User: A tryptophan on a helix of my target, an NmrA-like domain-containing protein, sits amid the site where a 67-residue minibinder docks.
Target: MIQKNVYAVVGASGQTGSVVARTLLAGGHAVRVVLRQESTVESWRDLGADIALADVGDVAAITEAFQGCAGAYLLNPPAYQDADLFARAHHAHAAMVAAVRSAKVHRIVALSSVGGQHAQGTGNIQTTYDFEQQLKALDGEFDVAVLRAANFMENWMWFVAPVKAHGVLPSLFQPASMAFPSVSVLDIGRTAASLLTDGVPGRRVVELHGPADSSPVDAAQVLAALLGRPVEVSEPARDTWADSFVANGFSARSSQAFCEMFDGFNSGHIAFEGTHETRRGTVGLSDALAASLPSLASSGNTDKRH
Starting binder: MIIFILFFIFQTIDEDDLAEIKNLEDLLDYLEEKFGIDPDDLSEEDRRILEDFLDDMRAYYDNLYRR

Predicted structure:
């Protein structure tokens, strides 16, 4: 009987985790998707995945989810409505580290971020600093890859509807002409799957770039081409950001964290360290955004978005 | 501003949540019950943008598997 290594994927219902899980399954690996609820269980079973139901903050549940796994992809799902995102993240990281140790999951890939090396001045990216520090408890006994990903190219997709309506792409990345580190979710998930399965021992920090940095102007030009209409970039004034976040579901602390994060990007404080293993994705901004739009995903069907 | 609520949704709602949200009314109920966002604060235009955004999110996850 051939015994396959089982890989747990936290956040399999999210953007990066779904790519990790599908990439591992396509490579012939056994996968256990860790889900918070039952909504997509049957879809994952149809793909051949095993299922575990656990919240990452529930140490007993996540430990059980990790039983018998040879490796795990770890992330902390966002909870920006929470009154204290930092305390919530700290608790979830502690639970996952304890679970990895207790279940003896020897191989870990943890999603971090560009700027994750900084303890201060990065806003919500400080949660990834906390994760990187807590993961040090596994050093020497476990193989741990910290995956510092650039900004997700696909984050521009949440602007498509208002761009279609108004022809304006608002950006908190400012000035709009300045390029920032960018990478596709596809490259993140494929890289994480590779790091889980490549057999390279020890602690690693991997800085994952896309093929090129991107600016808000670049994103607007891509969207204009894809949507067949002009797109202008607007730069909302800094003093309006915090109230806008709070008015739209962010807790006060999360609002301040996001404002600080964009300050950190815009000042150049949030940048790759440049002293670690560098990998470059192959998915460009145009391809990432084209593949994400309903009208360009068409197989000739009537579900196109306008 | 509608842009910030779209950012919140895209960063917070995953494929599992999306499977439970069939239409705009479901999305508005979800946002109110889970996050305290008052649907009465949204203009008619904001509601149309949210409905279009919901359709775009569904297509995004569907397309993620075809790439």
């Amino acid at each position: 009987m051939i015994q396959k290594n089982v890989y747990a994927v936290v956040g399999a219902s999210g953007q990066t985790g779904s790519v990790v899980a599908r990439t591992l399954l396509a490579g012939g690996h056994a996968v256990r998707v860790v889900l918070r609820q039952e909504s997509t269980v049957e879809s994952w079973r149809d793909l051949g995945a095993d299922i575990a139901l656990a919240d990452v903050g529930d140490v007993a549940a996540i430990t059980e989810a990790f039983q018998g796994c040879a490796g795990a992809y770890l992330l902390n799902p966002p909870a920006y409505q929470d009154a204290d995102l930092f305390a919530r993240a700290h608790h979830a990281h502690a639970a996952m580290v304890a679970a990895v140790r207790s279940a003896k999951v020897h191989r870990i890939v943890a999603l971090s971020s560009v700027g994750g090396q900084h303890a201060q001045g990065t806003g919500n990216i400080q949660t990834t600093y906390d994760f990187e520090q807590q993961l040090k408890a596994l050093d020497g006994e476990f193989d741990v890859a910290v995956l510092r990903a650039a900004n997700f190219m696909e984050n521009w997709m949440w602007f498509v509807a208002p761009v279609k309506a108004h022809g304006v792409l608002p950006s908190l990345f400012q000035p709009a002409s300045m390029a920032f580190p960018s990478v596709s979710v596809l490259d993140i998930g494929r890289t994480a799957a590779s790091l889980l399965t490549d057999g390279v021992p020890g602690r690693r920090v991997v800085e994952l770039h896309g093929p090129a940095d991107s600016s808000p102007v670049d994103a607007a030009q891509v969207l204009a081409a894809l949507l067949g209409r002009p797109v202008e970039v607007s730069e909302p004034a800094r003093d309006t950001w915090a109230d806008s976040f709070v008015a739209n579901g962010f807790s006060a602390r999360s609002s301040q964290a996001f404002c600080e994060m964009f300050d950190g990007f815009n000042s150049g404080h949030i940048a790759f360290e440049g002293t670690h293993e560098t990998r470059r994705g192959t998915v460009g901004l145009s391809d990432a955004l084209a593949a994400s739009l309903p009208s360009l995903a068409s197989s000739g069907n009537t579900d196109k978005r306008h | 501003m509608i842009i910030f609520i779209l950012f919140f949704i895209f960063q917070t709602i995953d494929e599992d949540d999306l499977a439970e949200i069939k239409n705009l009314e479901d999305l508005l109920d979800y946002l109110e019950e889970k996050f305290g966002i008052d649907p009465d604060d949204l203009s008619e235009e904001d509601r149309r943008i949210l409905e279009d955004f919901l359709d775009d999110m569904r297509a995004y996850y569907d397309n993620l598997y075809r790439r």

Expert: That is the target's Trp158, covered by the binder's first and fourth helices. Every structure and outcome here is a computed prediction, not a laboratory measurement. Each mutant is compared with the incumbent, the best design so far.

User: What is the expected effect of threonine in place of the binder's Asp17, phenylalanine in place of Tyr60 and valine in place of Arg67?

Expert: They are expected to diminish binding. Position 17 loses its salt bridge to the target's Arg36 and its hydrogen bond to Gln37. Lacking a hydroxyl, Phe60 cannot hydrogen-bond to the target's Gln15, and it also leaves Ser292. Position 67 hardly engages either way. The lost polar contacts may share the blame.

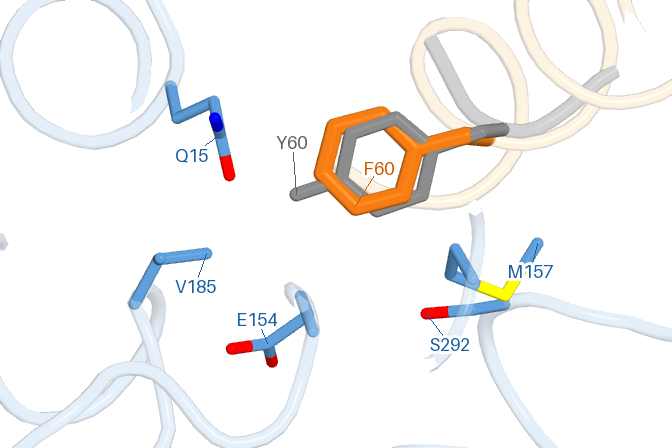
Phenylalanine in place of Tyr60 near Gln15, Glu154 and Ser292, with the old side chain gray, the new orange and target residues blue. Dashes in these pictures mark polar contacts in a single prediction; the description keeps to bonds found in a majority of the models.

User: Should I expect a boost from asparagine in place of Glu45, leucine in place of Phe53 and threonine in place of Arg66?

Expert: No, expect a decline. In the fourth helix, Asn45 loses the hydrogen bond to the target's His166. Leu53 still meets the target's Trp158, though a smaller side chain may cover it less well. Position 66 makes no lasting contact before or after.

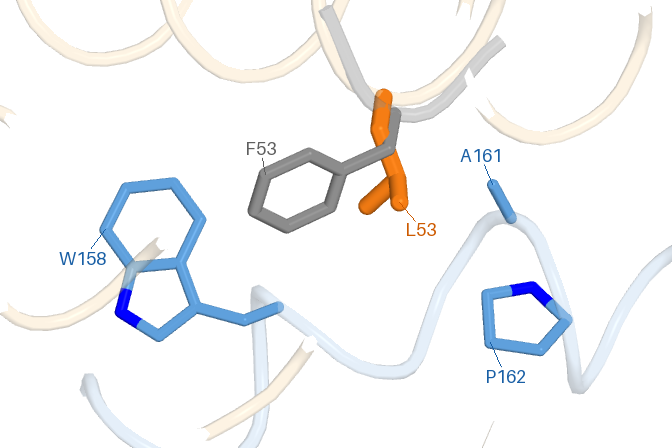
Leucine in place of Phe53, beside the target's Trp158, Ala161 and Pro162.

User: With glutamate in place of Asp16, how well does it bind?

Expert: Probably better than before. At the start of the second helix, aspartate hydrogen-bonds to the target's Thr40. Glutamate, one carbon longer, trades that for a salt bridge with Arg36 and hydrogen bonds to Ser13 and the backbone of Arg36 and Gln37. The extra reach seems to suit this target loop, and this mutant becomes the incumbent.

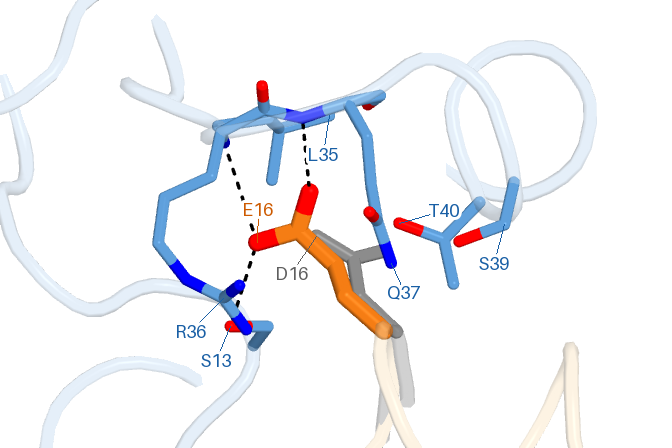
Glutamate in place of Asp16, among the target's Ser13, Arg36, Gln37 and Thr40.

User: I need something at least as good as the incumbent. Does arginine in place of Asp17, with glutamine in place of Glu20, clear that bar?

Expert: No, it is predicted to fall far short. Arg17 forfeits the salt bridge and brings positive charge toward the target's Arg36, a plausible penalty. Gln20 swaps contact with the target's Ser39 for a hydrogen bond to Gln37, while the binder's Glu16 loses its own backbone bond to that residue.

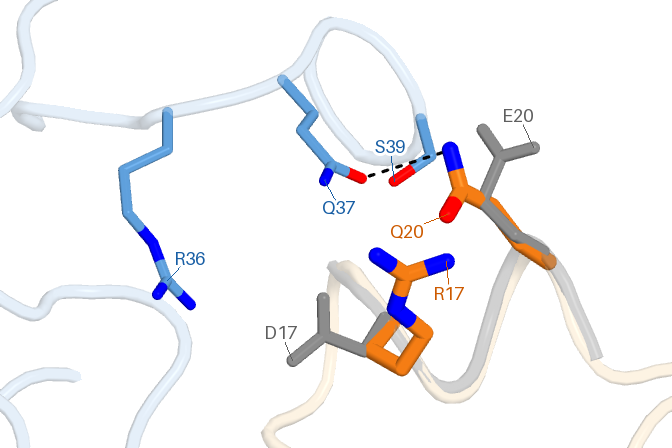
Arginine in place of Asp17 and glutamine in place of Glu20, near the target's Arg36, Gln37 and Ser39.

User: What should valine in place of Phe10, arginine in place of Glu16 and tryptophan in place of Tyr65 do?

Expert: They are expected to diminish binding greatly. Arg16 loses glutamate's hydrogen bonds and puts a like charge beside the target's Arg36. Val10 keeps the target's Trp158 but no longer reaches Gln15, and Trp65 leaves Arg22 for Ser13 and Thr40. The whole binder shifts, so charge repulsion is only one suspect.

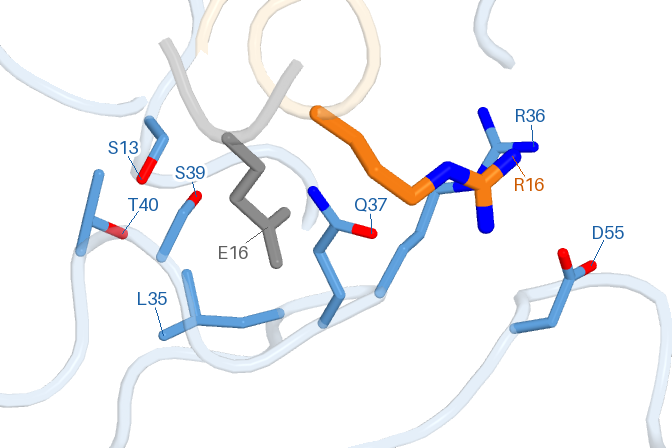
Arginine in place of Glu16, near the target's Ser13, Arg36 and Gln37.

User: Would methionine in place of Phe7 and glutamate in place of Ala59 boost binding?

Expert: Yes, a boost is likely, and both carry forward. Flexible Met7, in the first helix, keeps the target's Trp158, Phe245 and Phe258, though it lets go of Phe250. Ala59 has no lasting contact, whereas Glu59 lies against the target's Leu293 and Pro294 and hydrogen-bonds to Ser295. That new anchor could explain the gain, but neither mutation is tested alone.

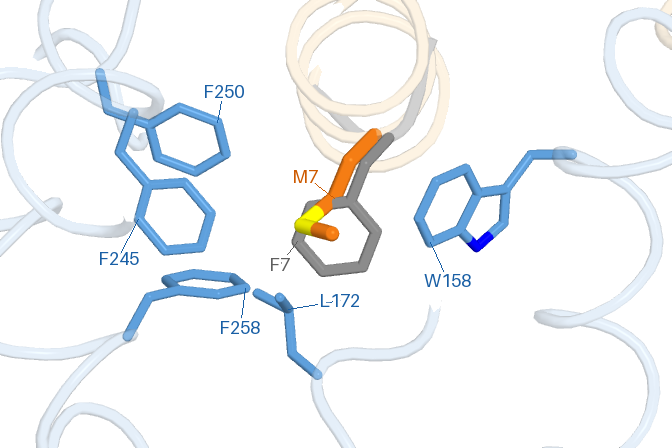
Methionine in place of Phe7, among the target's Trp158, Phe245, Phe250 and Phe258.

User: How does it bind with threonine in place of Glu16, histidine in place of Tyr61 and tryptophan in place of Tyr65?

Expert: Probably less well than before. Short, neutral Thr16 keeps a hydrogen bond to the target's Ser13 but loses Arg36, again suggesting that a long acid fits best. His61 drops tyrosine's contact with the target's Gln15, and Trp65 stays on Arg22 while exchanging Ser18 for Leu47.

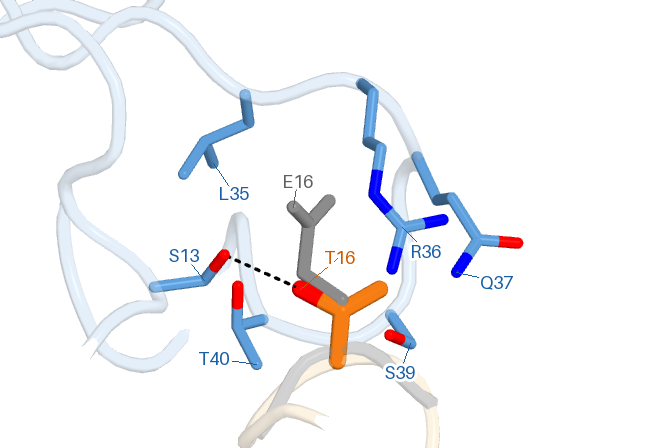
Threonine in place of Glu16, near the target's Ser13, Arg36, Gln37 and Ser39.

User: Does proline in place of Phe4 at least equal the incumbent?

Expert: Yes, it is predicted to roughly match it, so the incumbent stays. Pro4 loses the target's Leu172 but retains Ser244, Phe245 and Asn248. Proline is often tolerated in a helix's first turn, and the aromatic ring appears dispensable.

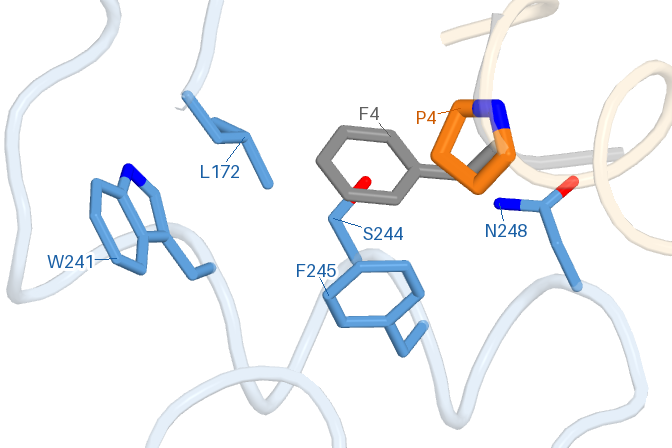
Proline in place of Phe4, near the target's Leu172, Ser244, Phe245 and Asn248.

User: What is expected from leucine in place of Ile5, tryptophan in place of Phe10 and alanine in place of Asn63?

Expert: They are expected to enhance binding, and all three join the incumbent. Trp10 keeps phenylalanine's contacts with the target's Gln15, Met157 and Trp158, adds Glu154, and hydrogen-bonds to Asn155, which its indole NH makes possible. Leu5 and Ala63 simply preserve contacts with the target's Asn248 and Pro294. Tryptophan is the likeliest contributor, though it is not isolated.

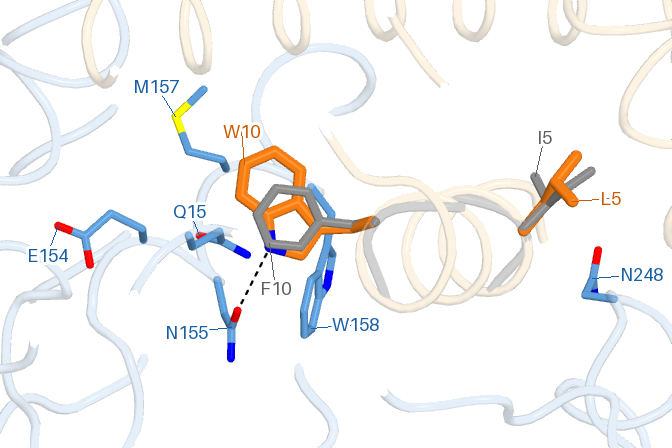
Tryptophan in place of Phe10 and leucine in place of Ile5, with the target's Glu154, Asn155, Trp158 and Asn248.

User: Should I expect a boost from glutamate in place of Ile3 and tryptophan in place of Phe35?

Expert: No, a decline is predicted. Glu3 leaves the target's Trp158 and Phe159 and rests on Pro162 and Pro170, nonpolar surroundings that probably suit a charge poorly. Trp35, in the third helix, extends from the target's Gln81 to Gly249 and Phe250, but the binder's Met7 slips off Phe245, Phe250 and Phe258.

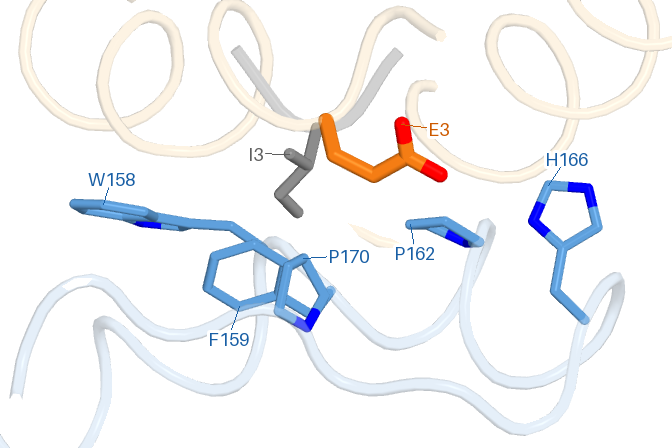
Glutamate in place of Ile3, near the target's Trp158, Phe159, Pro162 and Pro170.

User: How well does it bind with glycine in place of Met1, proline in place of Phe4 and tryptophan in place of Phe35?

Expert: Probably less well than the incumbent. Gly1 loses the target's Pro170, and Pro4 moves onto it, abandoning the patch around Phe245. Trp35 again spreads onto the target's Gly249 and Phe250. Since proline alone is tolerated earlier, the other mutations or the combination may be responsible.

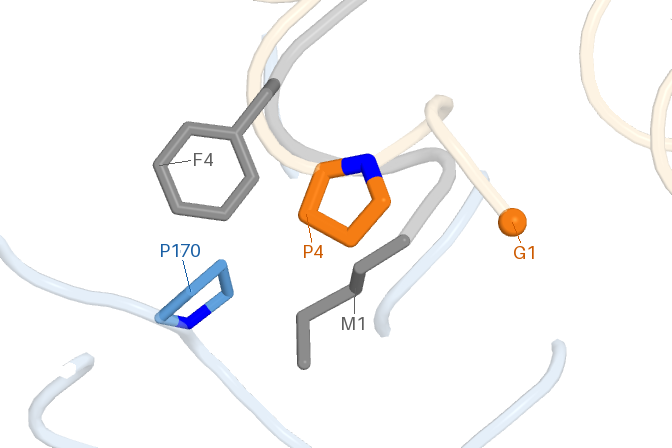
Glycine in place of Met1 and proline in place of Phe4 near the target's Pro170, with the old binder laid onto the new pose.

User: Is the incumbent's standard met with tryptophan in place of Phe4, histidine in place of Arg48 and phenylalanine in place of Asp56?

Expert: Yes, it is predicted to bind about equally, and the incumbent stays. Trp4 trades the target's Phe245 for Pro170. Phe56 gives up a salt bridge to the target's Lys164 but gains contact with Val160, Ala161 and Leu296, perhaps an even exchange. Neither residue at 48 engages steadily.

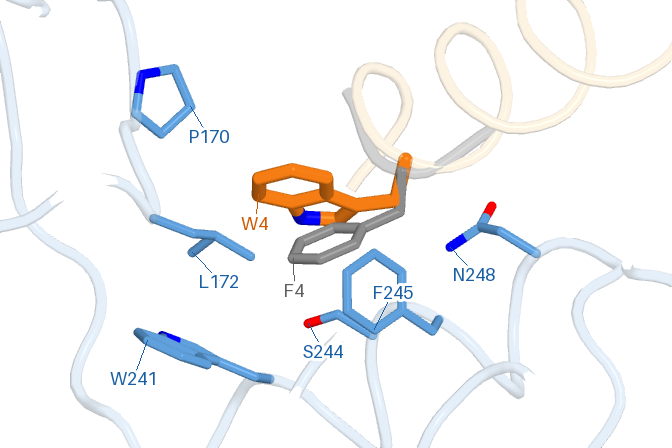
Tryptophan in place of Phe4, near the target's Pro170, Leu172, Ser244 and Phe245.

User: What is the expected effect of aspartate in place of Glu15?

Expert: Essentially none is expected, so it is not adopted. Both residues touch the target's Ser13 and form a backbone-to-backbone hydrogen bond with it, which presumably makes side-chain length unimportant.

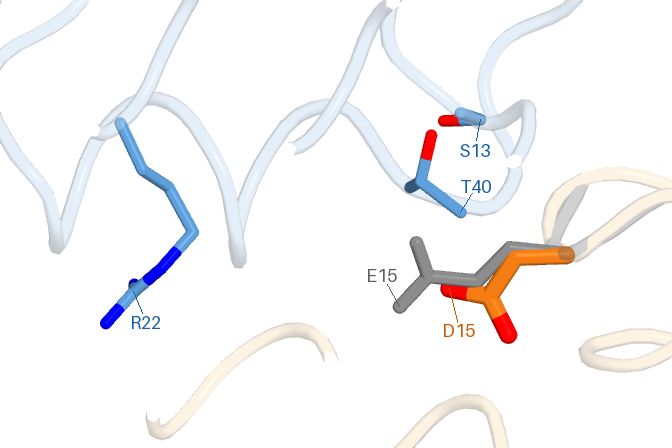
Aspartate in place of Glu15, near the target's Ser13.

User: Would valine in place of Gln11 and glutamine in place of Asp17 give a boost?

Expert: No, expect no real change. Val11 rests on the target's Tyr80 as glutamine does. Gln17 loses the Arg36 salt bridge, so that bridge seems optional, at least while the binder's Glu16 supplies another.

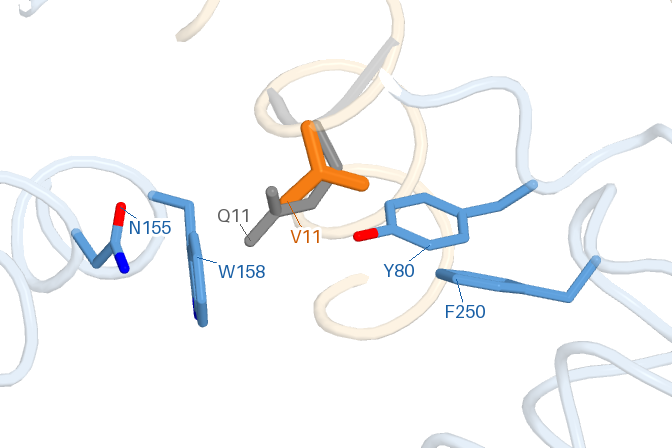
Valine in place of Gln11, near the target's Tyr80, Asn155 and Trp158.

User: Which design is best overall, and what does this target want?

Expert: The incumbent, carrying Leu5, Met7, Trp10, Glu16, Glu59 and Ala63, is predicted to bind far better than the start.
Its sequence: MIIFLLMFIWQTIDEEDLAEIKNLEDLLDYLEEKFGIDPDDLSEEDRRILEDFLDDMREYYDALYRR

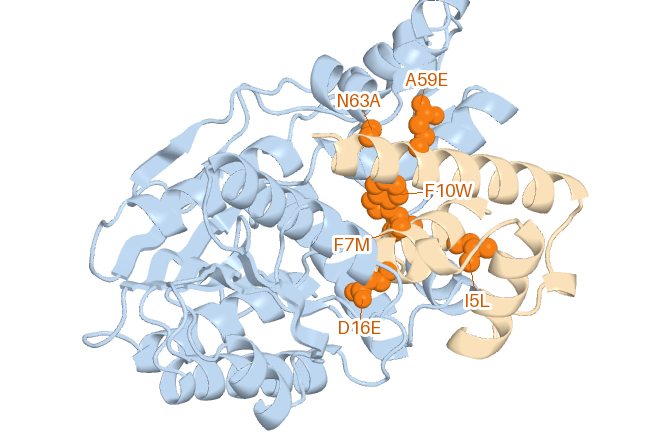
The final complex, target pale blue and binder pale orange, with side chains that differ from the start as orange spheres.

The predictions favor a nonpolar binder face, with Ile3, Met7 and Phe53, around the target's Trp158, and a large aromatic at binder position 10 that can hydrogen-bond to Asn155. The best-isolated preference is glutamate at 16, reaching the target's Arg36 loop. Glu59 by the target's Ser295 and Tyr60 by Gln15 also appear useful, while binder positions 4, 11, 15 and 56 tolerate the alternatives tried. Judging from combined mutations, the predictions favor avoiding arginine at 16 or 17, a charge at 3, smaller side chains at 10 or 16, and possibly tryptophan at 35 or 65.